Side-chain swaps in a minibinder against methyl-accepting chemotaxis protein 4

The target is methyl-accepting chemotaxis protein 4 from Candidatus Accumulibacter, possibly just one domain of it. Its sequence is: MYYLRKMALFLISQLLFMGLAFAQTHGTAAEAKALAEKAVAYVKSAGADKAFEEFSNRDPKWVDKDLYVFAVKTDGIVLAHGGNKALVGKSLIDMKDANGKLFIKEMSDLAKAKGNGWVDYLFTNPQTKKTEPKSSFVIAIPGSDGFLGVGIYK

The binder is a 92-residue minibinder that starts as: SREKVEKDFDKVITQLYLQFPDFAPELLEEAEEAFHHHIHHHDYRLLEPFVRKLQKLLEKLMKVGVSPEEMQRILAKMFVEFEKMLEVIERN

Here is the predicted structure of the unmutated complex.
Amino acid sequence: MYYLRKMALFLISQLLFMGLAFAQTHGTAAEAKALAEKAVAYVKSAGADKAFEEFSNRDPKWVDKDLYVFAVKTDGIVLAHGGNKALVGKSLIDMKDANGKLFIKEMSDLAKAKGNGWVDYLFTNPQTKKTEPKSSFVIAIPGSDGFLGVGIYK
Amino acid sequence: SREKVEKDFDKVITQLYLQFPDFAPELLEEAEEAFHHHIHHHDYRLLEPFVRKLQKLLEKLMKVGVSPEEMQRILAKMFVEFEKMLEVIERN
């Protein structure tokens, strides 16, 4: 009688633990959008230099699961990159994904035309090391010639 | 042209930083410095075949999706070949 109760409690704890582990491995679209909106507000309140430094250095405020912030000028020059800070100062305007899509140019065009939105492309997933479908929520940075974004793997 | 070959190399290296952030960043930095030095001090046409080979290899790696260990071996072999090419260029 008592070992059946212990067995049931053990099985319930294993199911909760498994569910929590899955939730912690990948960011959601809602989480990426929320992080991007928080990042834009922070650029406004703390100033661009401080915010971009924090994004590139992966300050704990700006990373969650596999989420990070990147910022790019409309001409494709990287202002900040939480995926690889060695990219800062390099031009991405001509970068193509595996299907030939100019995904940074699309992000720049979308931010200029609509202020914000989602862009789909192919990108290497740092967890799997494979090229996978990715989508980034991008937002124009008010009062600046640039945008920032946060991506999710689909 | 020299400007096109240099620009194409810069795009390939930027793509490596972007798509494969864990691949040997010190090696990429050294390769950049060496390439930019040699392309301005020697006939750029001696460097162009390497740039074209690296472009084709990167396109294939992005589409096929190789293991991280295999990617590291492939790219490391390309940069060893690059070093050997630079030695030949400096002797001539």

The site on the target combines hydrophobic side chains (L87, L92, M95, F103, F123) with polar and charged ones (N84, K90, D94, T124, K129). The binder meets it mainly with helix 1 and the loop that follows. All structures and binding outcomes here are computed, not measured. Each round makes swaps in the baseline, the best binder so far.

Does Y17V compromise binding? No, predicted binding is intact. On helix 1, valine keeps the tyrosine's packing against target A86, L87 and K90, and the backbone hydrogen bond to target N84 survives a shift in pose. The ring seems dispensable, but the baseline stays.

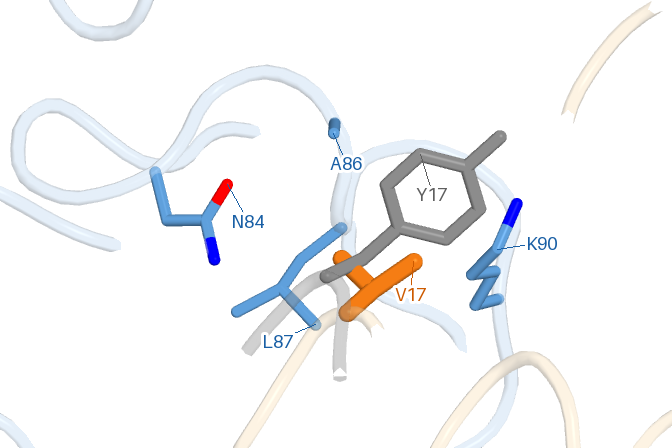
Y17V beside target N84, A86, L87 and K90, with the old side chain gray, the new one orange and target residues blue. In every panel, a dashed line is a polar contact in that particular model; some don't hold up in repeat predictions, and the text doesn't count them.

What is the expected outcome of Q19F? Probably unchanged binding, so Q19 stays. This helix 1 glutamine lies against target F123 and hydrogen-bonds to the side chain and backbone of target T124. Phenylalanine gives up those bonds and, in a shifted pose, meets both target F103 and F123. Aromatic packing may offset the lost polar contacts.

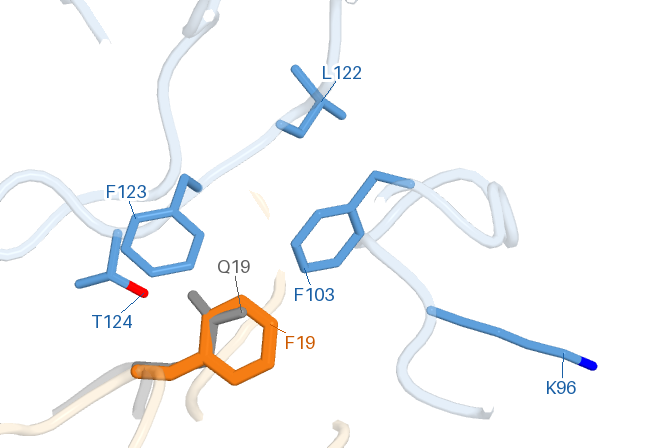
Q19F near target F103, F123 and T124, with the old binder laid onto the new pose.

Is F20V beneficial, detrimental or neutral? Neutral, by prediction, and it is not kept. The loop phenylalanine only grazes target T124, and valine makes no lasting contact. The pose moves, but there seems little to lose here.

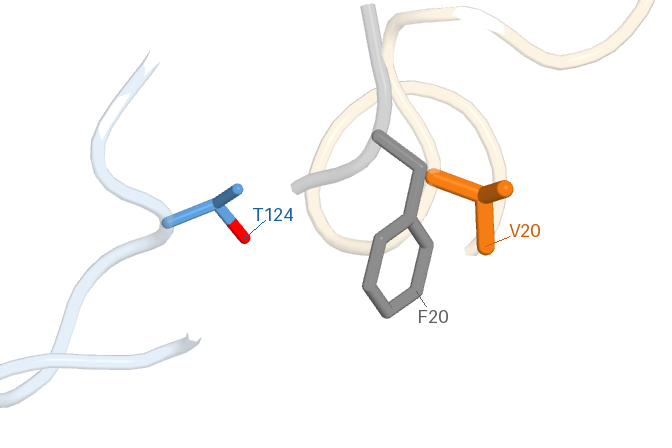
F20V beside target T124.

How does the K11W+D22Q variant bind compared with the baseline? It is predicted to bind more weakly and is dropped. In the baseline, K11 on helix 1 touches target M95 and forms a salt bridge with target D94, while the binder's loop residue D22 pairs with target K129. Removing both charges may be the cost, but the variant cannot be placed reliably, and this round does not separate the swaps.

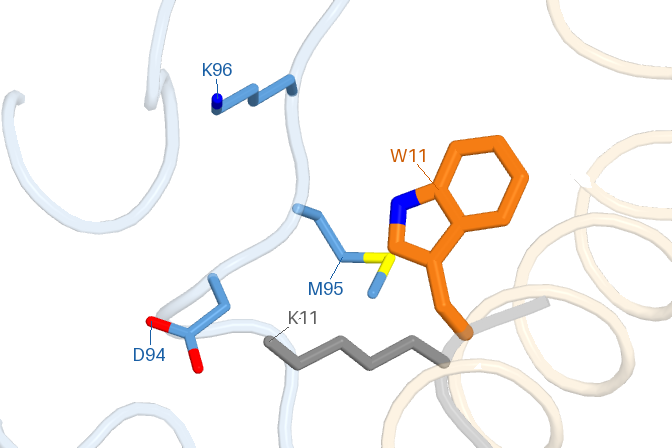
K11W near target D94, M95 and K96, with the variant laid onto the earlier design's pose.

Does P68Y compromise binding? It doesn't; it strengthens predicted binding and enters the baseline. At this helix 4 position, proline and tyrosine both rest against target K129. A ring could cover more of the lysine's carbon chain, though the contacts show no clear cause.

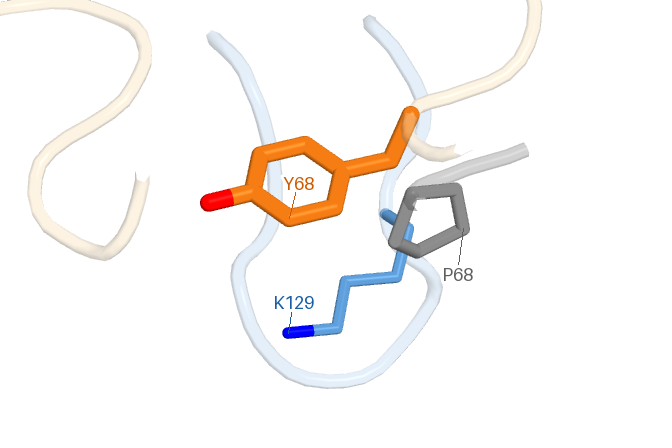
P68Y beside target K129.

What outcome is expected from Q15V+P21N? Probably diminished binding, so neither is kept. On helix 1, valine still touches target M95 but cannot make the glutamine's hydrogen bond to the backbone of target K96. In the loop, proline sits against target N84, whereas asparagine only brushes target G83, N84 and P126. Either loss could matter.

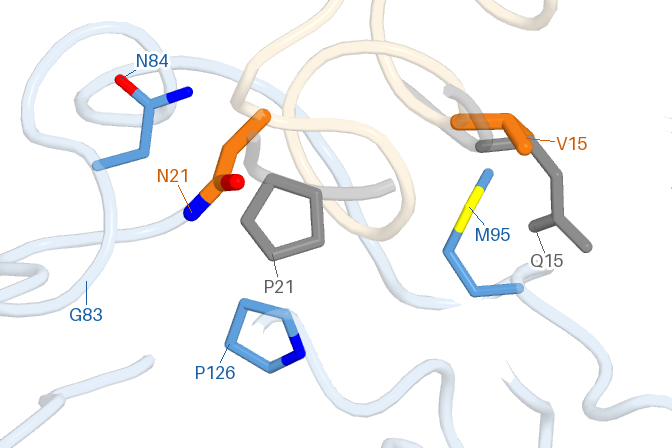
Q15V+P21N near target G83, N84, M95 and P126, with the old binder laid onto the new pose.

Which label fits Q19E: beneficial, detrimental or neutral? Detrimental in the model, and Q19 stays. The pose shifts, and the residue loses its packing against target F123, holding target T124 only through its own backbone. Glutamate lacks the amide's hydrogen-bond donor and adds a charge, which may suit this partly hydrophobic spot poorly.

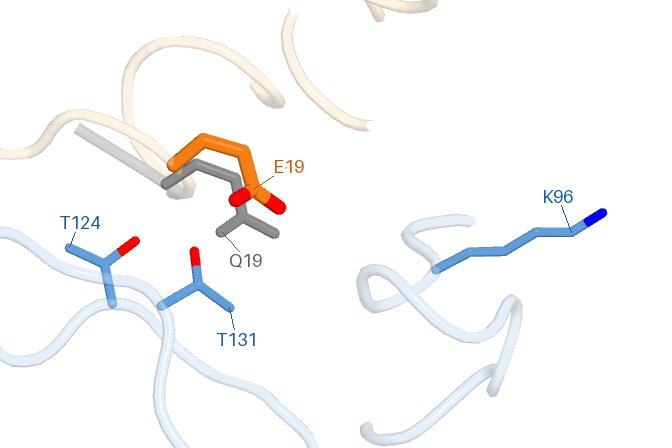
Q19E near target K96, T124 and T131, with the old binder laid onto the new pose.

How does Y17Q compare with the baseline? It is predicted to bind more tightly and is carried forward. Glutamine lets go of target A86 but retains the contact with target L87 and the backbone bond to target N84. Where tyrosine only leans on target K90, the amide hydrogen-bonds to it, a plausible source of the gain.

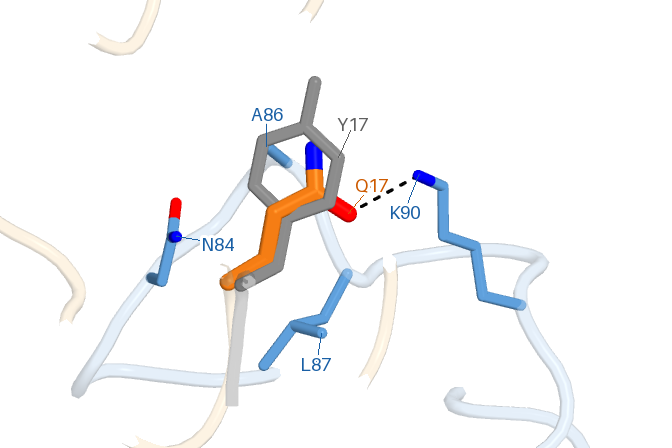
Y17Q beside target N84, A86, L87 and K90.

Is binding compromised by T14S? No, it is predicted to hold, and the baseline stays. Threonine on helix 1 presses against target K90 and M95. Serine, one methyl group smaller, only skims them and target L87 and L92, so that methyl apparently contributes little.

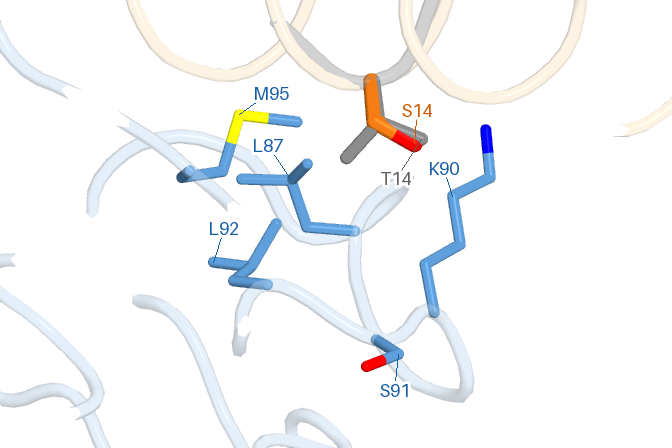
T14S among target L87, K90, L92 and M95.

What is the expected result of T14F? Probably greatly diminished binding, and the swap is rejected. The model finds no dependable placement for this variant. A rigid ring may be too large for the space threonine occupies beside target K90 and M95.

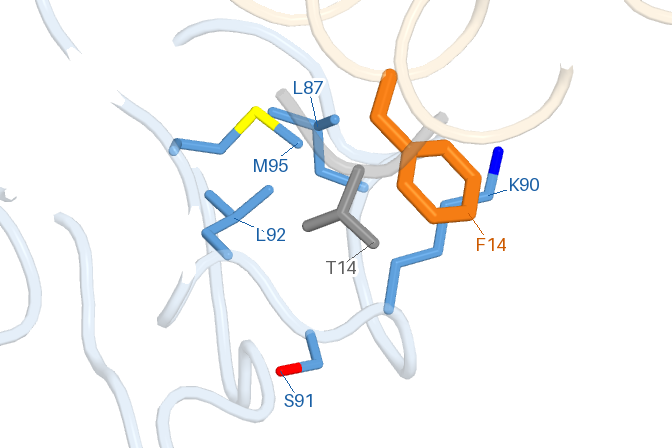
T14F among target L87, K90, L92 and M95.

Is D8E+T14I beneficial, detrimental or neutral? Beneficial, by prediction, and both helix 1 swaps join the baseline. Position 8 makes no stable target contact with either acid. Isoleucine, in a shifted pose, keeps the threonine's partners, target K90 and M95. It has the same branching next to the backbone with a more hydrophobic surface, which should suit methionine, but neither swap is tested alone.

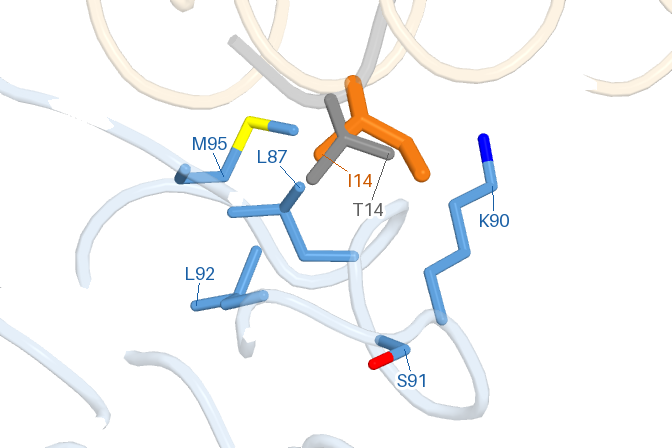
T14I near target K90, L92 and M95, with the old binder laid onto the new pose.

How does Q19E bind relative to this updated baseline? More weakly, the model predicts, so it is dropped. The pose shifts, yet this time glutamate keeps the glutamine's packing against target F123 and T124 and its hydrogen bonds to the latter. The contacts do not explain the loss, though the cost of partly burying a charge would fit both rounds.

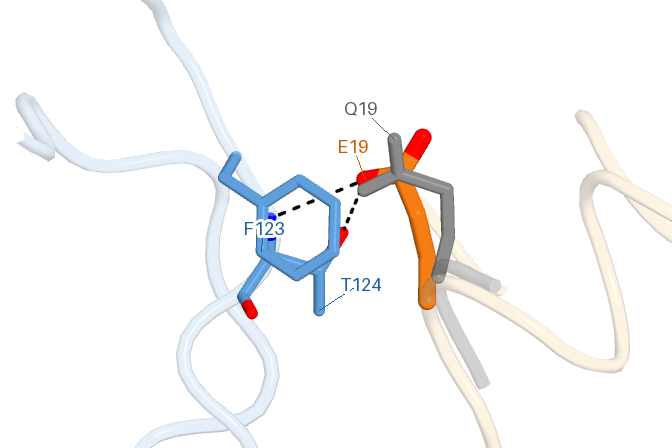
Q19E beside target F123 and T124.

Does V64P compromise binding? No, modelled binding is about the same, and V64 stays. This loop valine lightly touches target A98, N99 and L122, while proline settles against target A98 alone. The position appears peripheral.

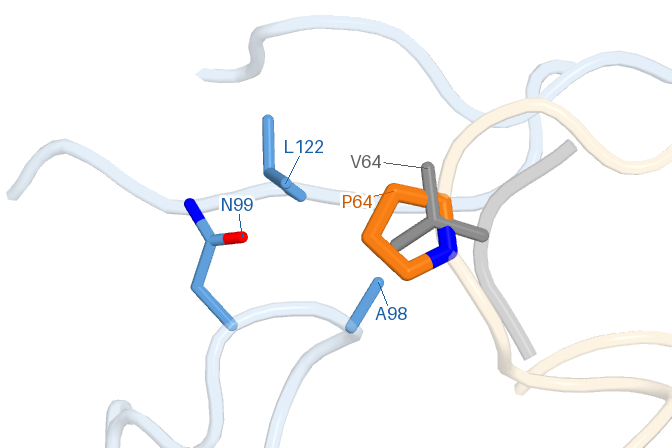
V64P near target A98, N99 and L122.

What is expected of D22Q alone? Probably unchanged binding, so the baseline stands. By now the loop aspartate only grazes target Q14 and K129, and glutamine lies against target F17 instead. This casts suspicion on K11W in the earlier pair, although D22 had a salt bridge to lose in that design.

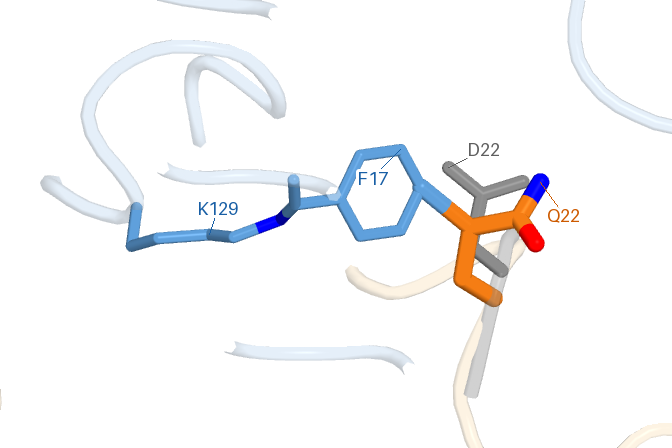
D22Q near target F17 and K129.

Which label fits Q19E+Y68P: beneficial, detrimental or neutral? Strongly detrimental in the prediction, and the pair is discarded. In the baseline, the binder's Q19 engages target F123 and T124, and its Y68 touches target M18 and K129. The variant has no trustworthy pose to compare. Q19E is the likelier culprit, having twice done harm alone.

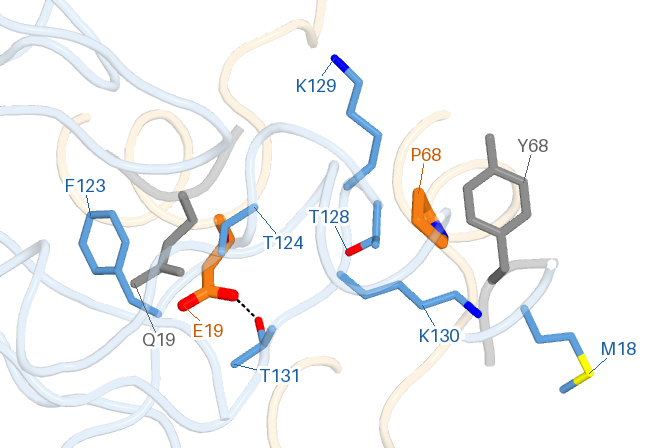
Q19E+Y68P near target M18, F123, T124 and K129.

How does Y68P alone compare with the baseline? It is predicted to bind more tightly, so the starting proline returns. It trades the tyrosine's contact with target M18 for one with target K130 while staying against target K129. Since tyrosine won earlier, the preference seems to depend on the rest of the binder and its pose. The result also points to Q19E as the trouble in the preceding pair.

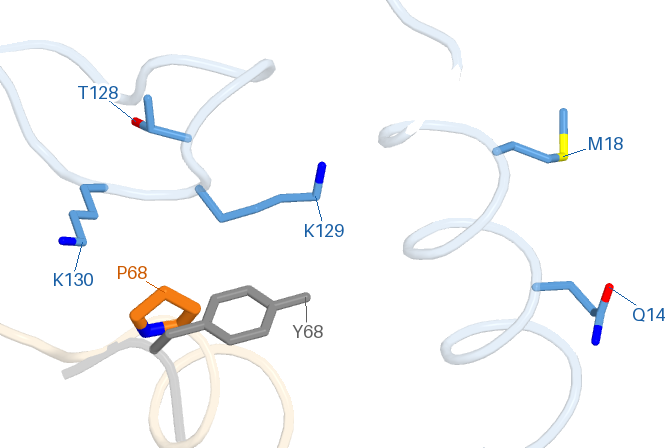
Y68P near target M18, K129 and K130.

Does I14L compromise binding? Yes, predicted binding falls sharply, and I14 stays. Leucine keeps target K90 and M95 and even reaches target L92, while the binder's K11 loses touch with target M95. These changes hardly explain so large a drop. Branching farther from the backbone may put bulk where it fits badly, as phenylalanine perhaps does.

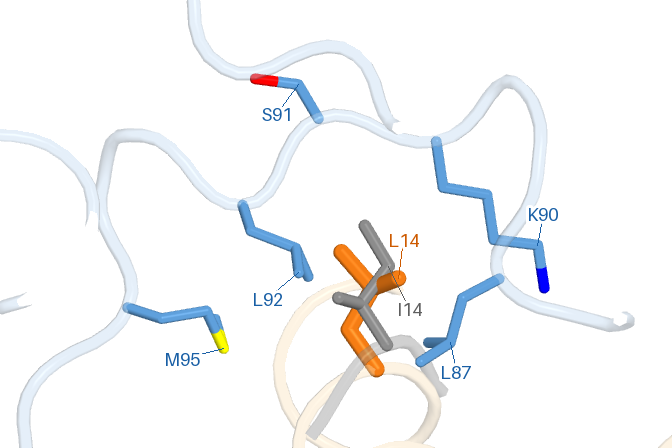
I14L among target L87, K90, L92 and M95.

What is the expected outcome of Q19F on the present baseline? Probably diminished binding, so Q19 remains. Phenylalanine again exchanges the hydrogen bonds to target T124 for packing with target F103 alongside F123. Despite new contacts elsewhere, the binder's K11 leaves target M95 and its Q15 loses the bond to target K96. A similar trade was neutral at the start, so its value seems to depend on context.

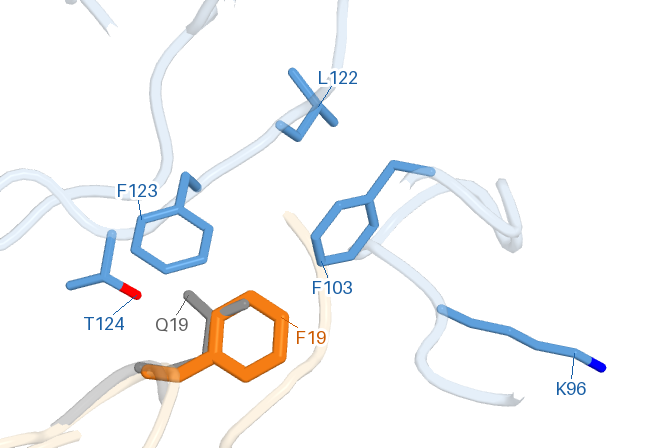
Q19F near target K96, F103, F123 and T124.

The best design overall carries D8E+T14I+Y17Q and is predicted to bind far better than the start, with a confidently modelled interface. Its sequence is: SREKVEKEFDKVIIQLQLQFPDFAPELLEEAEEAFHHHIHHHDYRLLEPFVRKLQKLLEKLMKVGVSPEEMQRILAKMFVEFEKMLEVIERN

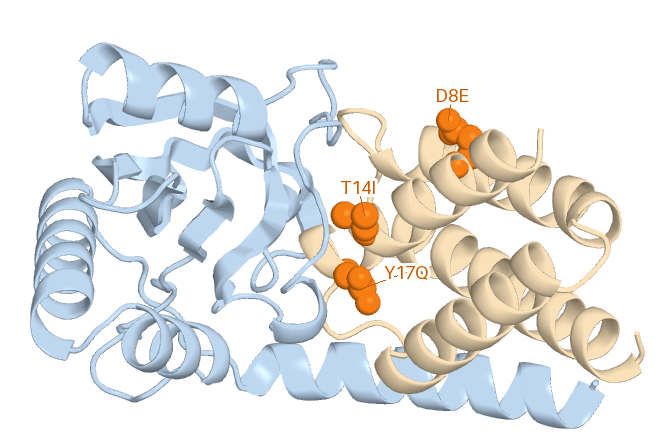
The whole final complex, with the target pale blue, the binder pale orange and the side chains changed by D8E+T14I+Y17Q as orange spheres.

What does this target want from a binder? The predictions favor a helix 1 with a hydrophobic center flanked by amides. The binder's I14 covers target K90 and M95, and its L18, never varied, meets target L87, M95, F103 and F123. Glutamines at 15, 17 and 19 hydrogen-bond to the target's K96 backbone, K90 and T124 respectively. In support, the binder's K11 touches target M95, its P21 meets target N84, its E32 pairs with target K90, and its P68 and M71 rest against target K129 and K130.

The predictions argue against leucine or phenylalanine at binder position 14 and glutamate at 19, where phenylalanine is at best neutral. They also disfavor K11W+D22Q and Q15V+P21N as pairs. Binder positions 20, 22 and 64 tolerate the single swaps tried, and the choice between proline and tyrosine at 68 is worth rechecking whenever helix 1 changes.